Student: The target is U6 snRNA phosphodiesterase from Mycenaceae.

Target sequence: MKRDAVAASLVAYSDSESDVEKPSPEPPPPPAKKRKLPTLSNTLSGPKHIDDPSQHQGRTRSTPHVDGQWATHIYAHVLPDSTFVKLVQHIIDAARTVVPSLHSLVSPGQGEDGPSEQEPELHVSLSRPIFLRAEQREEFRNEVRKIAAGTSRFAASFARISSLTNDDNTRIFLVLEIGAGHPELSAFTNALTPLLQTIRQKEYYASPRFHASIGWALETTPTGSKISAFPETLLPMLNERYSARLSATSSMCDIAEVGVRIGKMVTLCPLQ

Starting binder: SEEEERAELIQFLKDFTALVKKSGLPGSKIYQDQLRELIEETKKGGDLDEIFRKLYEVLDNFQEEVAYAMSHGYPSTQQ

Predicted structure:
């Protein structure tokens, strides 16, 4: 028979999905009078819950309507070398001595068993959260690919360790801020703006602070009380120890791809 | 019975709405609004097969946003 296995799609999208737990919503016998409710596992506590749409039993989702909203993100796709990854891991480990609750976004256990030469990646966000309708997805992806194809590759540096919070102040992120490469990233977000305006989505910030998130912690208790997860001494200590190594020429990273994630699908768009 | 199934579904939808609200994710309001609409459709005797299809779509979209947030974060203190 034919083999329509798209190896490129598997490599680009499904690498590192070996941990996919299958809380697959189990809607068993569709013509039966009794339907199955999905299980609300602890989806907020871990990244183990990644569904493949093909795993929904007896239920097809191949004909989606406008009822859904597809979370979409655009980012510069950074593949740091092993030396830079070790530097970032040292930063996270040092931060954890002061903030034991810090969750790593660059976990050695996550990417170490990747097939062959897959290395951990960093993302530099180029968009706010975007929510597409099902029918907008293909054109949006193609337009971002066109913008990327018209953009020259460049080198970037992660010059400073800082923190950012989310909109509702429930999480704080440990981040590496971009130094060199900022004008190039700004130009890309400016090029995205007309596309975003056409679909009535928020454009990126006017005075952006481009960064890669490397860790996060909660700033609320389980009961909802506000806490401060990062002591005032954290960032000064980290910058004193690591800023010179981050700023070294050997720590610069090439930006050669932009990623577009729409739901589960990731498309890597090469720069020129 | 269908009445029991609807009652279970309504309770599930309320629990799911609370979970989505607790998540604090950027899409949280969208999913909450969709789930509240499904509660009303269920109360009005709407087609359960269609309501379940929509429920699974909301669940899939929520789970994808959770997965992304756990991998990349949603920092928003930029200007």
């Amino acid at each position: 028979m034919k083999r329509d296995a798209v190896a490129a799609s598997l490599v680009a999208y499904s690498d590192s999905e070996s941990d996919v737990e299958k809380p697959s919503p189990e809607p068993p016998p569709p013509p039966a009078k009794k339907r199955k409710l999905p299980t609300l596992s602890n989806t907020l506590s871990g990244p183990k819950h990644i569904d493949d749409p093909s795993q929904h039993q007896g239920r097809t989702r191949s004909t989606p309507h406008v009822d859904g909203q597809w979370a979409t993100h655009i980012y510069a796709h950074v593949l740091p070398d092993s030396t830079f990854v070790k530097l970032v891991q040292h930063i996270i480990d040092a931060a954890r001595t002061v903030v034991p609750s810090l969750h790593s976004l660059v976990s050695p256990g996550q990417g170490e068993d990747g097939p062959s030469e897959q290395e951990p990646e960093l993302h530099v966000s180029l968009s706010r959260p975007i929510f597409l309708r099902a029918e907008q997805r293909e054109e949006f992806r193609n337009e971002v690919r066109k913008i990327a194809a018209g953009t020259s590759r460049f080198a970037a540096s992660f010059a400073r360790i800082s923190s950012l919070t989310n909109d509702d102040n429930t999480r704080i992120f440990l981040v590496l801020e971009i130094g060199a490469g900022h004008p190039e990233l700004s130009a890309f977000t400016n090029a995205l703006t007309p596309l975003l305006q056409t679909i009535r989505q928020k454009e990126y910030y006017a005075s952006p602070r481009f960064h890669a998130s490397i860790g996060w912690a909660l700033e609320t208790t389980p009961t909802g009380s506000k806490i401060s997860a990062f002591p005032e001494t954290l960032l000064p200590m980290l910058n004193e120890r690591y800023s010179a190594r981050l700023s070294a020429t050997s720590s610069m990273c090439d930006i050669a791809e932009v990623g577009v994630r729409i739901g589960k699908m990731v498309t890597l768009c090469p720069l020129q | 019975s269908e009445e029991e199934e609807r009652a279970e579904l309504i309770q599930f939808l309320k629990d799911f709405t609370a979970l989505v609200k607790k998540s604090g994710l950027p899409g949280s309001k969208i999913y909450q609004d969709q789930l509240r609409e499904l509660i009303e459709e269920t109360k009005k005797g709407g087609d359960l097969d269609e309501i379940f299809r929509k429920l699974y779509e909301v669940l899939d979209n929520f789970q994808e946003e959770v997965a992304y947030a756990m991998s990349h974060g949603y920092p928003s203190t930029q200007q």

Tutor: Every structure and effect on binding here is a computed prediction, not a measurement.

Student: The first trial makes G24K, I30L, P75M and Q79L. Binder I30 rests against target Q69 and F131, and P75 against L164, F173 and H211. The other two make little contact. What happens?

Tutor: The model finds binding less likely, so the start remains our baseline, the best design so far. No reliable pose emerges. Losing proline may loosen the binder's tail, though no mutation is tested alone.

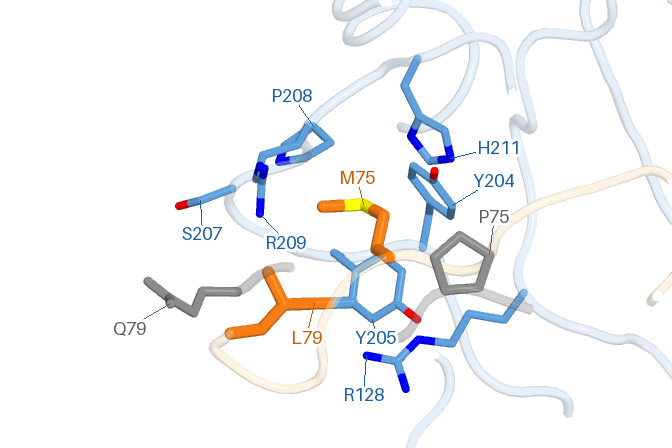
P75M and Q79L near target Y205 and H211, with old side chains gray, new ones orange and target residues blue. Each close-up shows one of several predicted models, with close polar atoms joined by dashes; the text counts only contacts that most of the models share.

Student: What about H72L and Y74Q? The old residues hydrogen-bond to target H123 and H73, respectively.

Tutor: Binding is predicted to be less likely. The placement is uncertain, but removing both rings plausibly spoils the fit against those histidines.

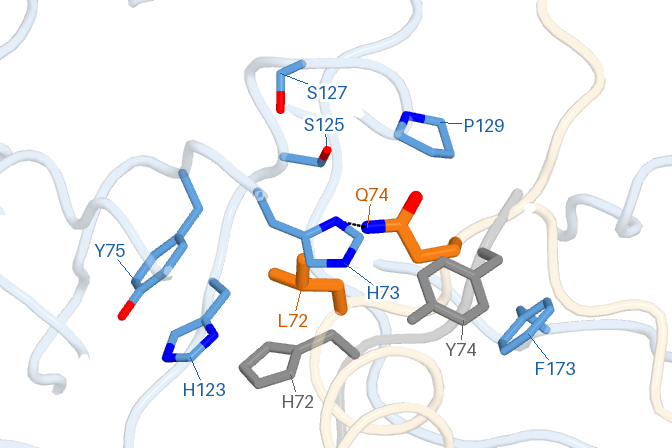
H72L and Y74Q beside target H73, H123 and P129.

Student: Next come R53S, E64V and E65F in helix 3. R53 grazes target H65, E64 forms a salt bridge with target R261, and E65 meets target A71 and F131.

Tutor: By the model, it is about as likely to bind, and the baseline stays. V64 loses the bridge, while F65 also reaches target H73 and P129. These effects may cancel.

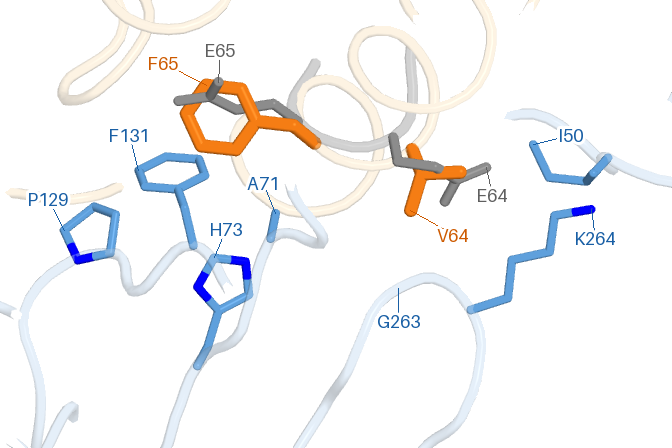
E64V and E65F near target H73, F131 and K264.

Student: And L9V, F12V and L59I? F12 lies against target L37, P38 and L40, with L59 also on P38 and L9 skimming L37.

Tutor: This variant is less likely to bind, and the model cannot place it confidently. Valine may be too small to replace phenylalanine on that nonpolar stretch.

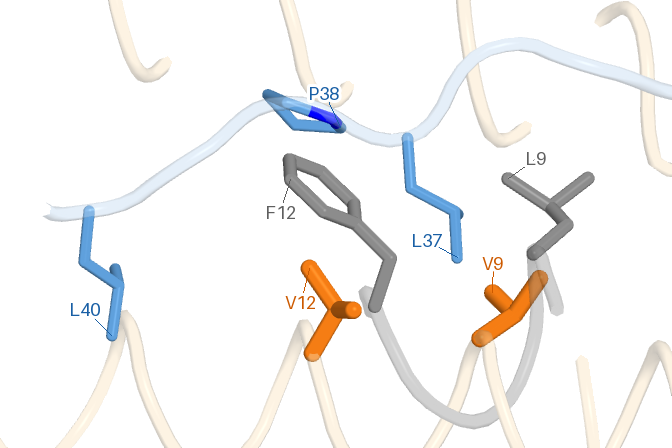
F12V and L9V by target L37, P38 and L40.

Student: How do Y31L, N61D and T77F fare? The old residues contact target F131 faintly, Q69 and L164, respectively.

Tutor: They lower the predicted likelihood of binding. Without a dependable pose, contacts cannot say why.

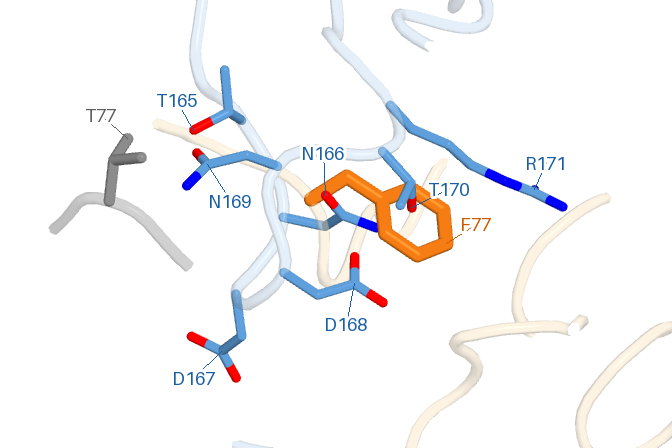
T77F, overlaid on the earlier pose, near target T165, D167 and R171.

Student: Another trial makes T77E and Q78Y in the tail, where T77 touches target L164 and Q78 touches target Y205.

Tutor: The model rates it more likely to bind, and both mutations enter the baseline. The pose shifts, and E77 hydrogen-bonds to target Y204, H211 and the R209 backbone. Y78 has no stable contact, so the likelier cause is the carboxylate finding a cluster of hydrogen-bond donors.

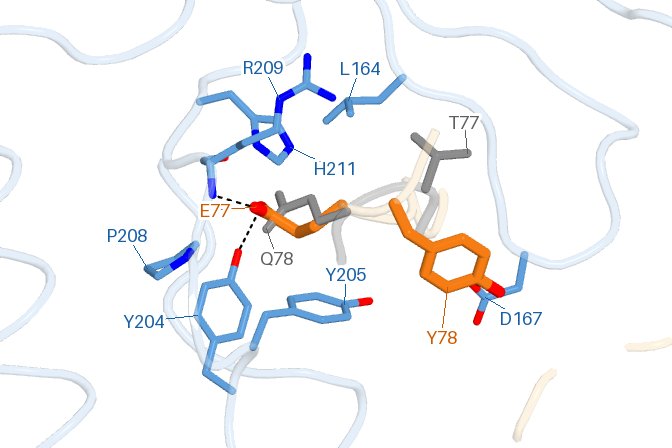
T77E and Q78Y with target Y204, R209 and H211.

Student: What of Y56R, S71K and H72Y in helix 3? Y56 hydrogen-bonds to the target's K36 backbone, S71 brushes its L105, and H72 bonds to its H123.

Tutor: Binding becomes more likely in the prediction, and all three carry forward. Y72 keeps the H123 bond, R56 and K71 make only glancing contact, and binder D60 gains a salt bridge to target K264. That may help, but the contacts single out no mutation.

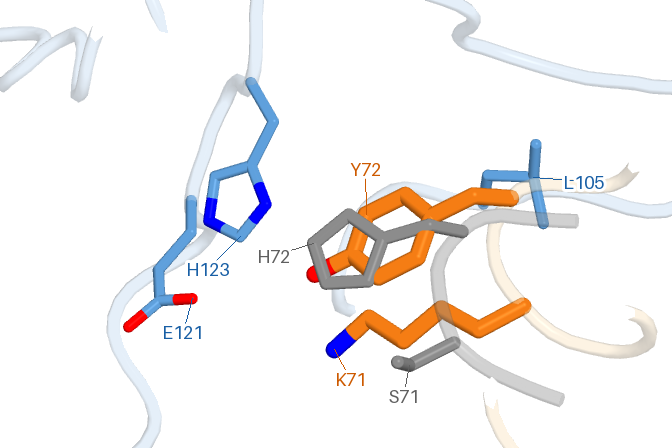
H72Y and S71K near target L105, E121 and H123.

Student: Then Q34S, F62L and Q63R? Q34 hydrogen-bonds to target Q69, F62 now only grazes target L44, and Q63 leans on target L10.

Tutor: That design is far less likely to bind, by the model, and has no trustworthy pose. The shorter serine may miss Q69, or arginine may fit poorly at 63.

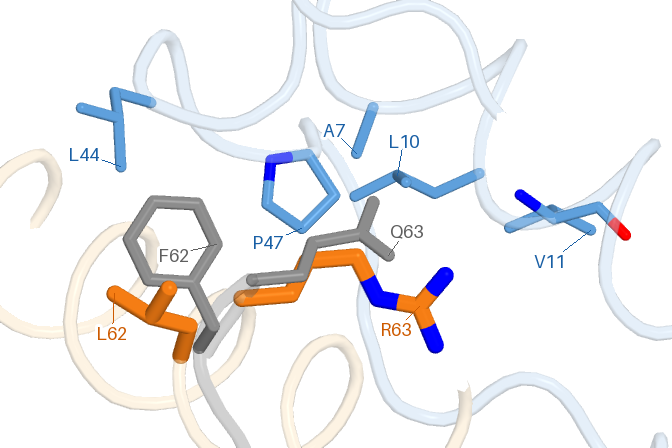
Q63R and F62L near target L10, V11 and L44.

Student: Suppose Q63R comes with R56E, where R56 just reaches target Y13.

Tutor: The predicted chance of binding falls sharply. R63 hydrogen-bonds to target T43 and the T39 backbone, but the binder moves, and its P26, I30 and Y31 each lose a contact. The new bonds may come at the expense of the wider fit.

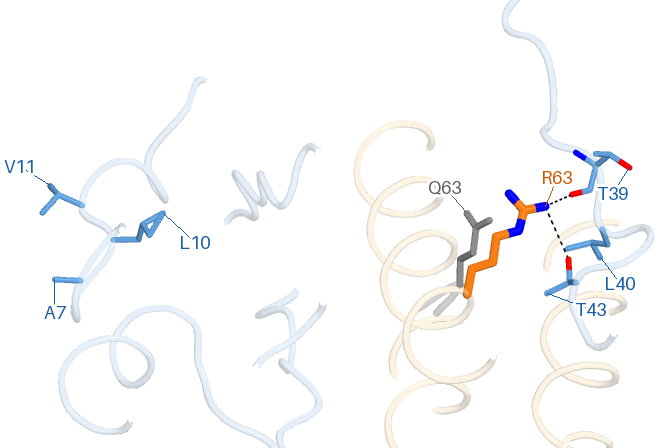
Q63R among target L10, T39 and T43.

Student: What about E5F and G73E? E5 in helix 1 pairs with target R35, and loop residue G73 sits lightly by target R171 and F173.

Tutor: The model makes binding much less likely. F5 touches R35 without the salt bridge, E73 presses on F173, and in the shifted pose binder S76 loses its backbone bond to target T165. Perhaps a side chain at 73 displaces the tail, though the lost charge pair could also matter.

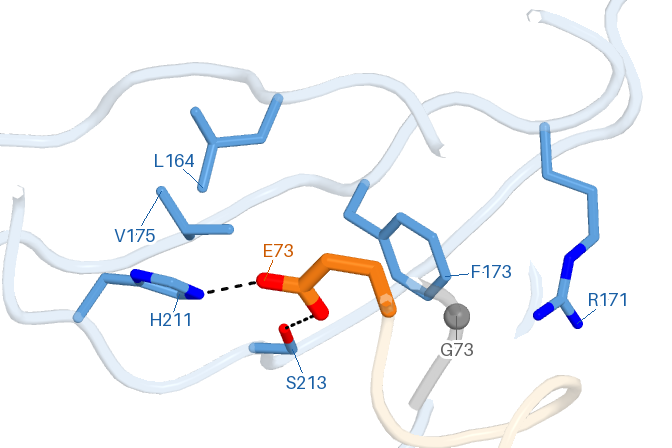
G73E beside target R171 and F173.

Student: And F52Y, R56Y and E77F? F52 lies on target R35 and L37, R56 skims Y13, and E77 bonds to target Y204, R209 and H211.

Tutor: Binding is far less likely, the model says. The pose changes, with Y52 keeping its neighbors and Y56 regaining the target's K36 backbone. F77 lies on target P129, and I suspect the loss of glutamate's hydrogen bonds.

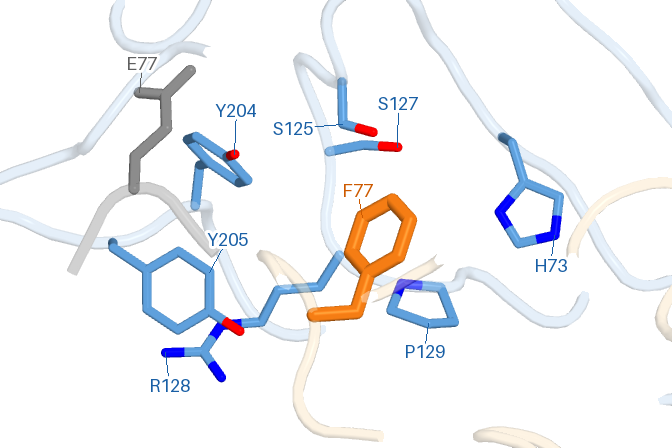
E77F near target P129 and Y205, with the old binder overlaid on the new pose.

Student: Next are Y31L, R56S, E64F and M70V. In order, the old residues touch target Q69, graze Y13, pair with R261 and rest on P47.

Tutor: This one comes out less likely to bind in the model. L31 and S56 lack steady contacts, F64 loses the bridge, and V70 meets target R171 and W216 as the binder shifts. Binder N61 also leaves Q69, so several losses may add up.

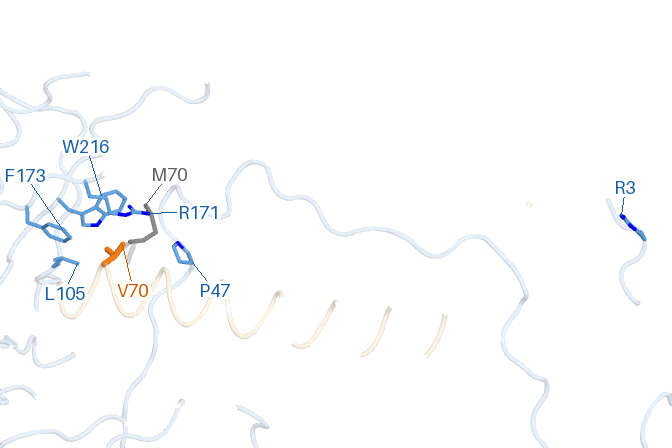
M70V with target P47, R171 and W216.

Student: What if R56E and Q63R are joined by Y72H, at the residue bonded to target H123?

Tutor: The model judges that far less likely to bind than the baseline. H72 retains the bond, while R63 again finds the target's T39 backbone in a shifted pose. Every design with Q63R has fared badly, which implicates it without isolating it.

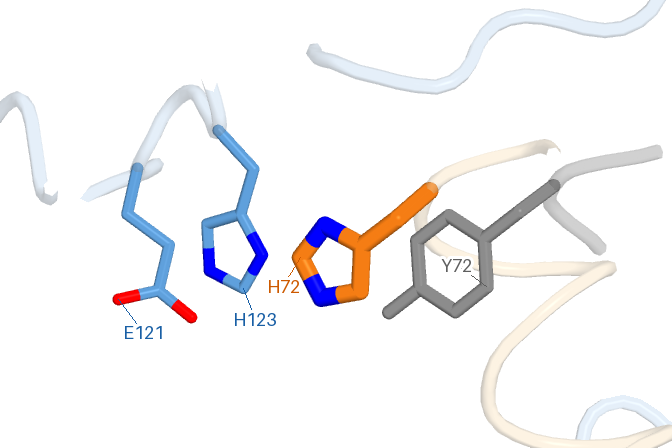
Y72H beside target E121 and H123.

Student: How about L19S, P26W, E64D and E77L? L19 touches target L44, P26 sits on target P129 and F131, E64 pairs with R261, and E77 holds its hydrogen-bond network.

Tutor: Predicted binding becomes much less likely. The binder shifts, S19 scarcely reaches L44, D64 pairs with target K264 instead, and W26 and L77 touch P129. Leucine cannot reproduce glutamate's bonds, which probably contributes.

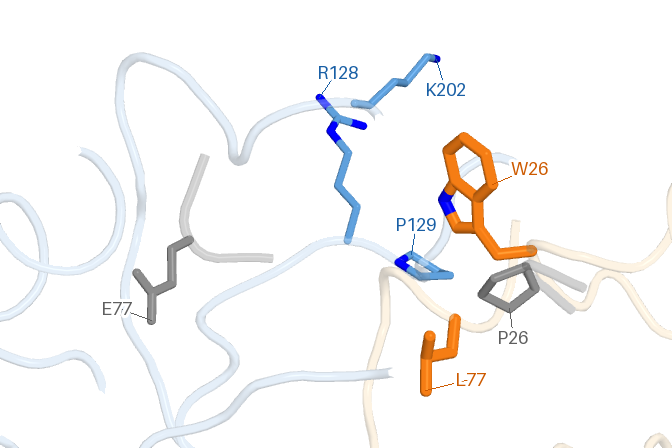
E77L and P26W near target R128 and P129, with the old binder overlaid on the new pose.

Student: And E8Y, L9A, K22F and V66A? E8 and L9 brush target L37, V66 brushes target V6 and L44, and K22 has no steady partner.

Tutor: By the model, this is more likely to bind, and all four are kept. Y8 lies against L37 and hydrogen-bonds to its backbone, F22 reaches target H49, and neither alanine makes lasting contact. The rings probably add useful surface along helix 1.

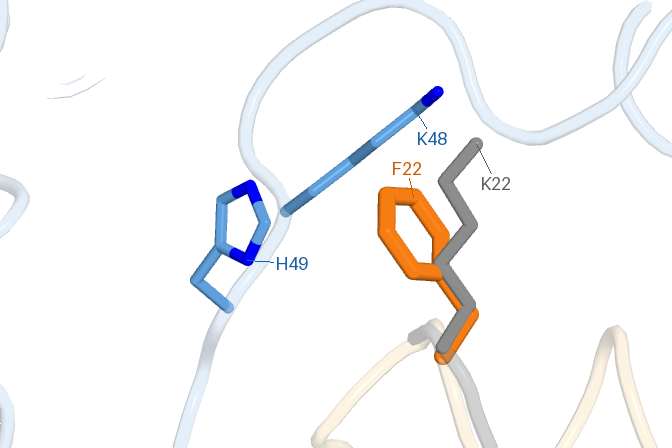
K22F near target K48 and H49.

Student: Which design is best overall?

Tutor: That last one, which has a confidently predicted interface and is far more likely to bind than the start, by the model. It carries E8Y, L9A, K22F, Y56R, V66A, S71K, H72Y, T77E and Q78Y.

Final binder: SEEEERAYAIQFLKDFTALVKFSGLPGSKIYQDQLRELIEETKKGGDLDEIFRKLREVLDNFQEEAAYAMKYGYPSEYQ

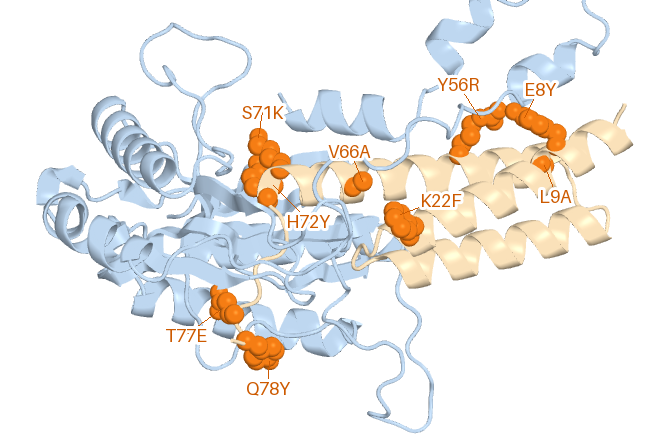
The final complex, with the target pale blue, the binder pale orange and changed side chains as orange spheres.

Student: So what does this target want from a binder?

Tutor: The predictions favor large nonpolar or aromatic side chains at binder positions 8, 12, 16 and 52, covering target L37 to L40, with acidic E5 and D49 beside target R35. They favor rings at binder 22, 72 and 74, facing target H49, H123 and H73. The clearest preference is glutamate at 77, bonding to target Y204, H211 and the R209 backbone. Binder E64 pairs with target R261, though one variant loses that bridge at no net cost.

The predictions disfavor designs with a hydrophobic residue at 77, arginine at 63, a smaller residue at 12, or replacements for G73 and P75. Since mutations always come in groups, each preference remains an inference.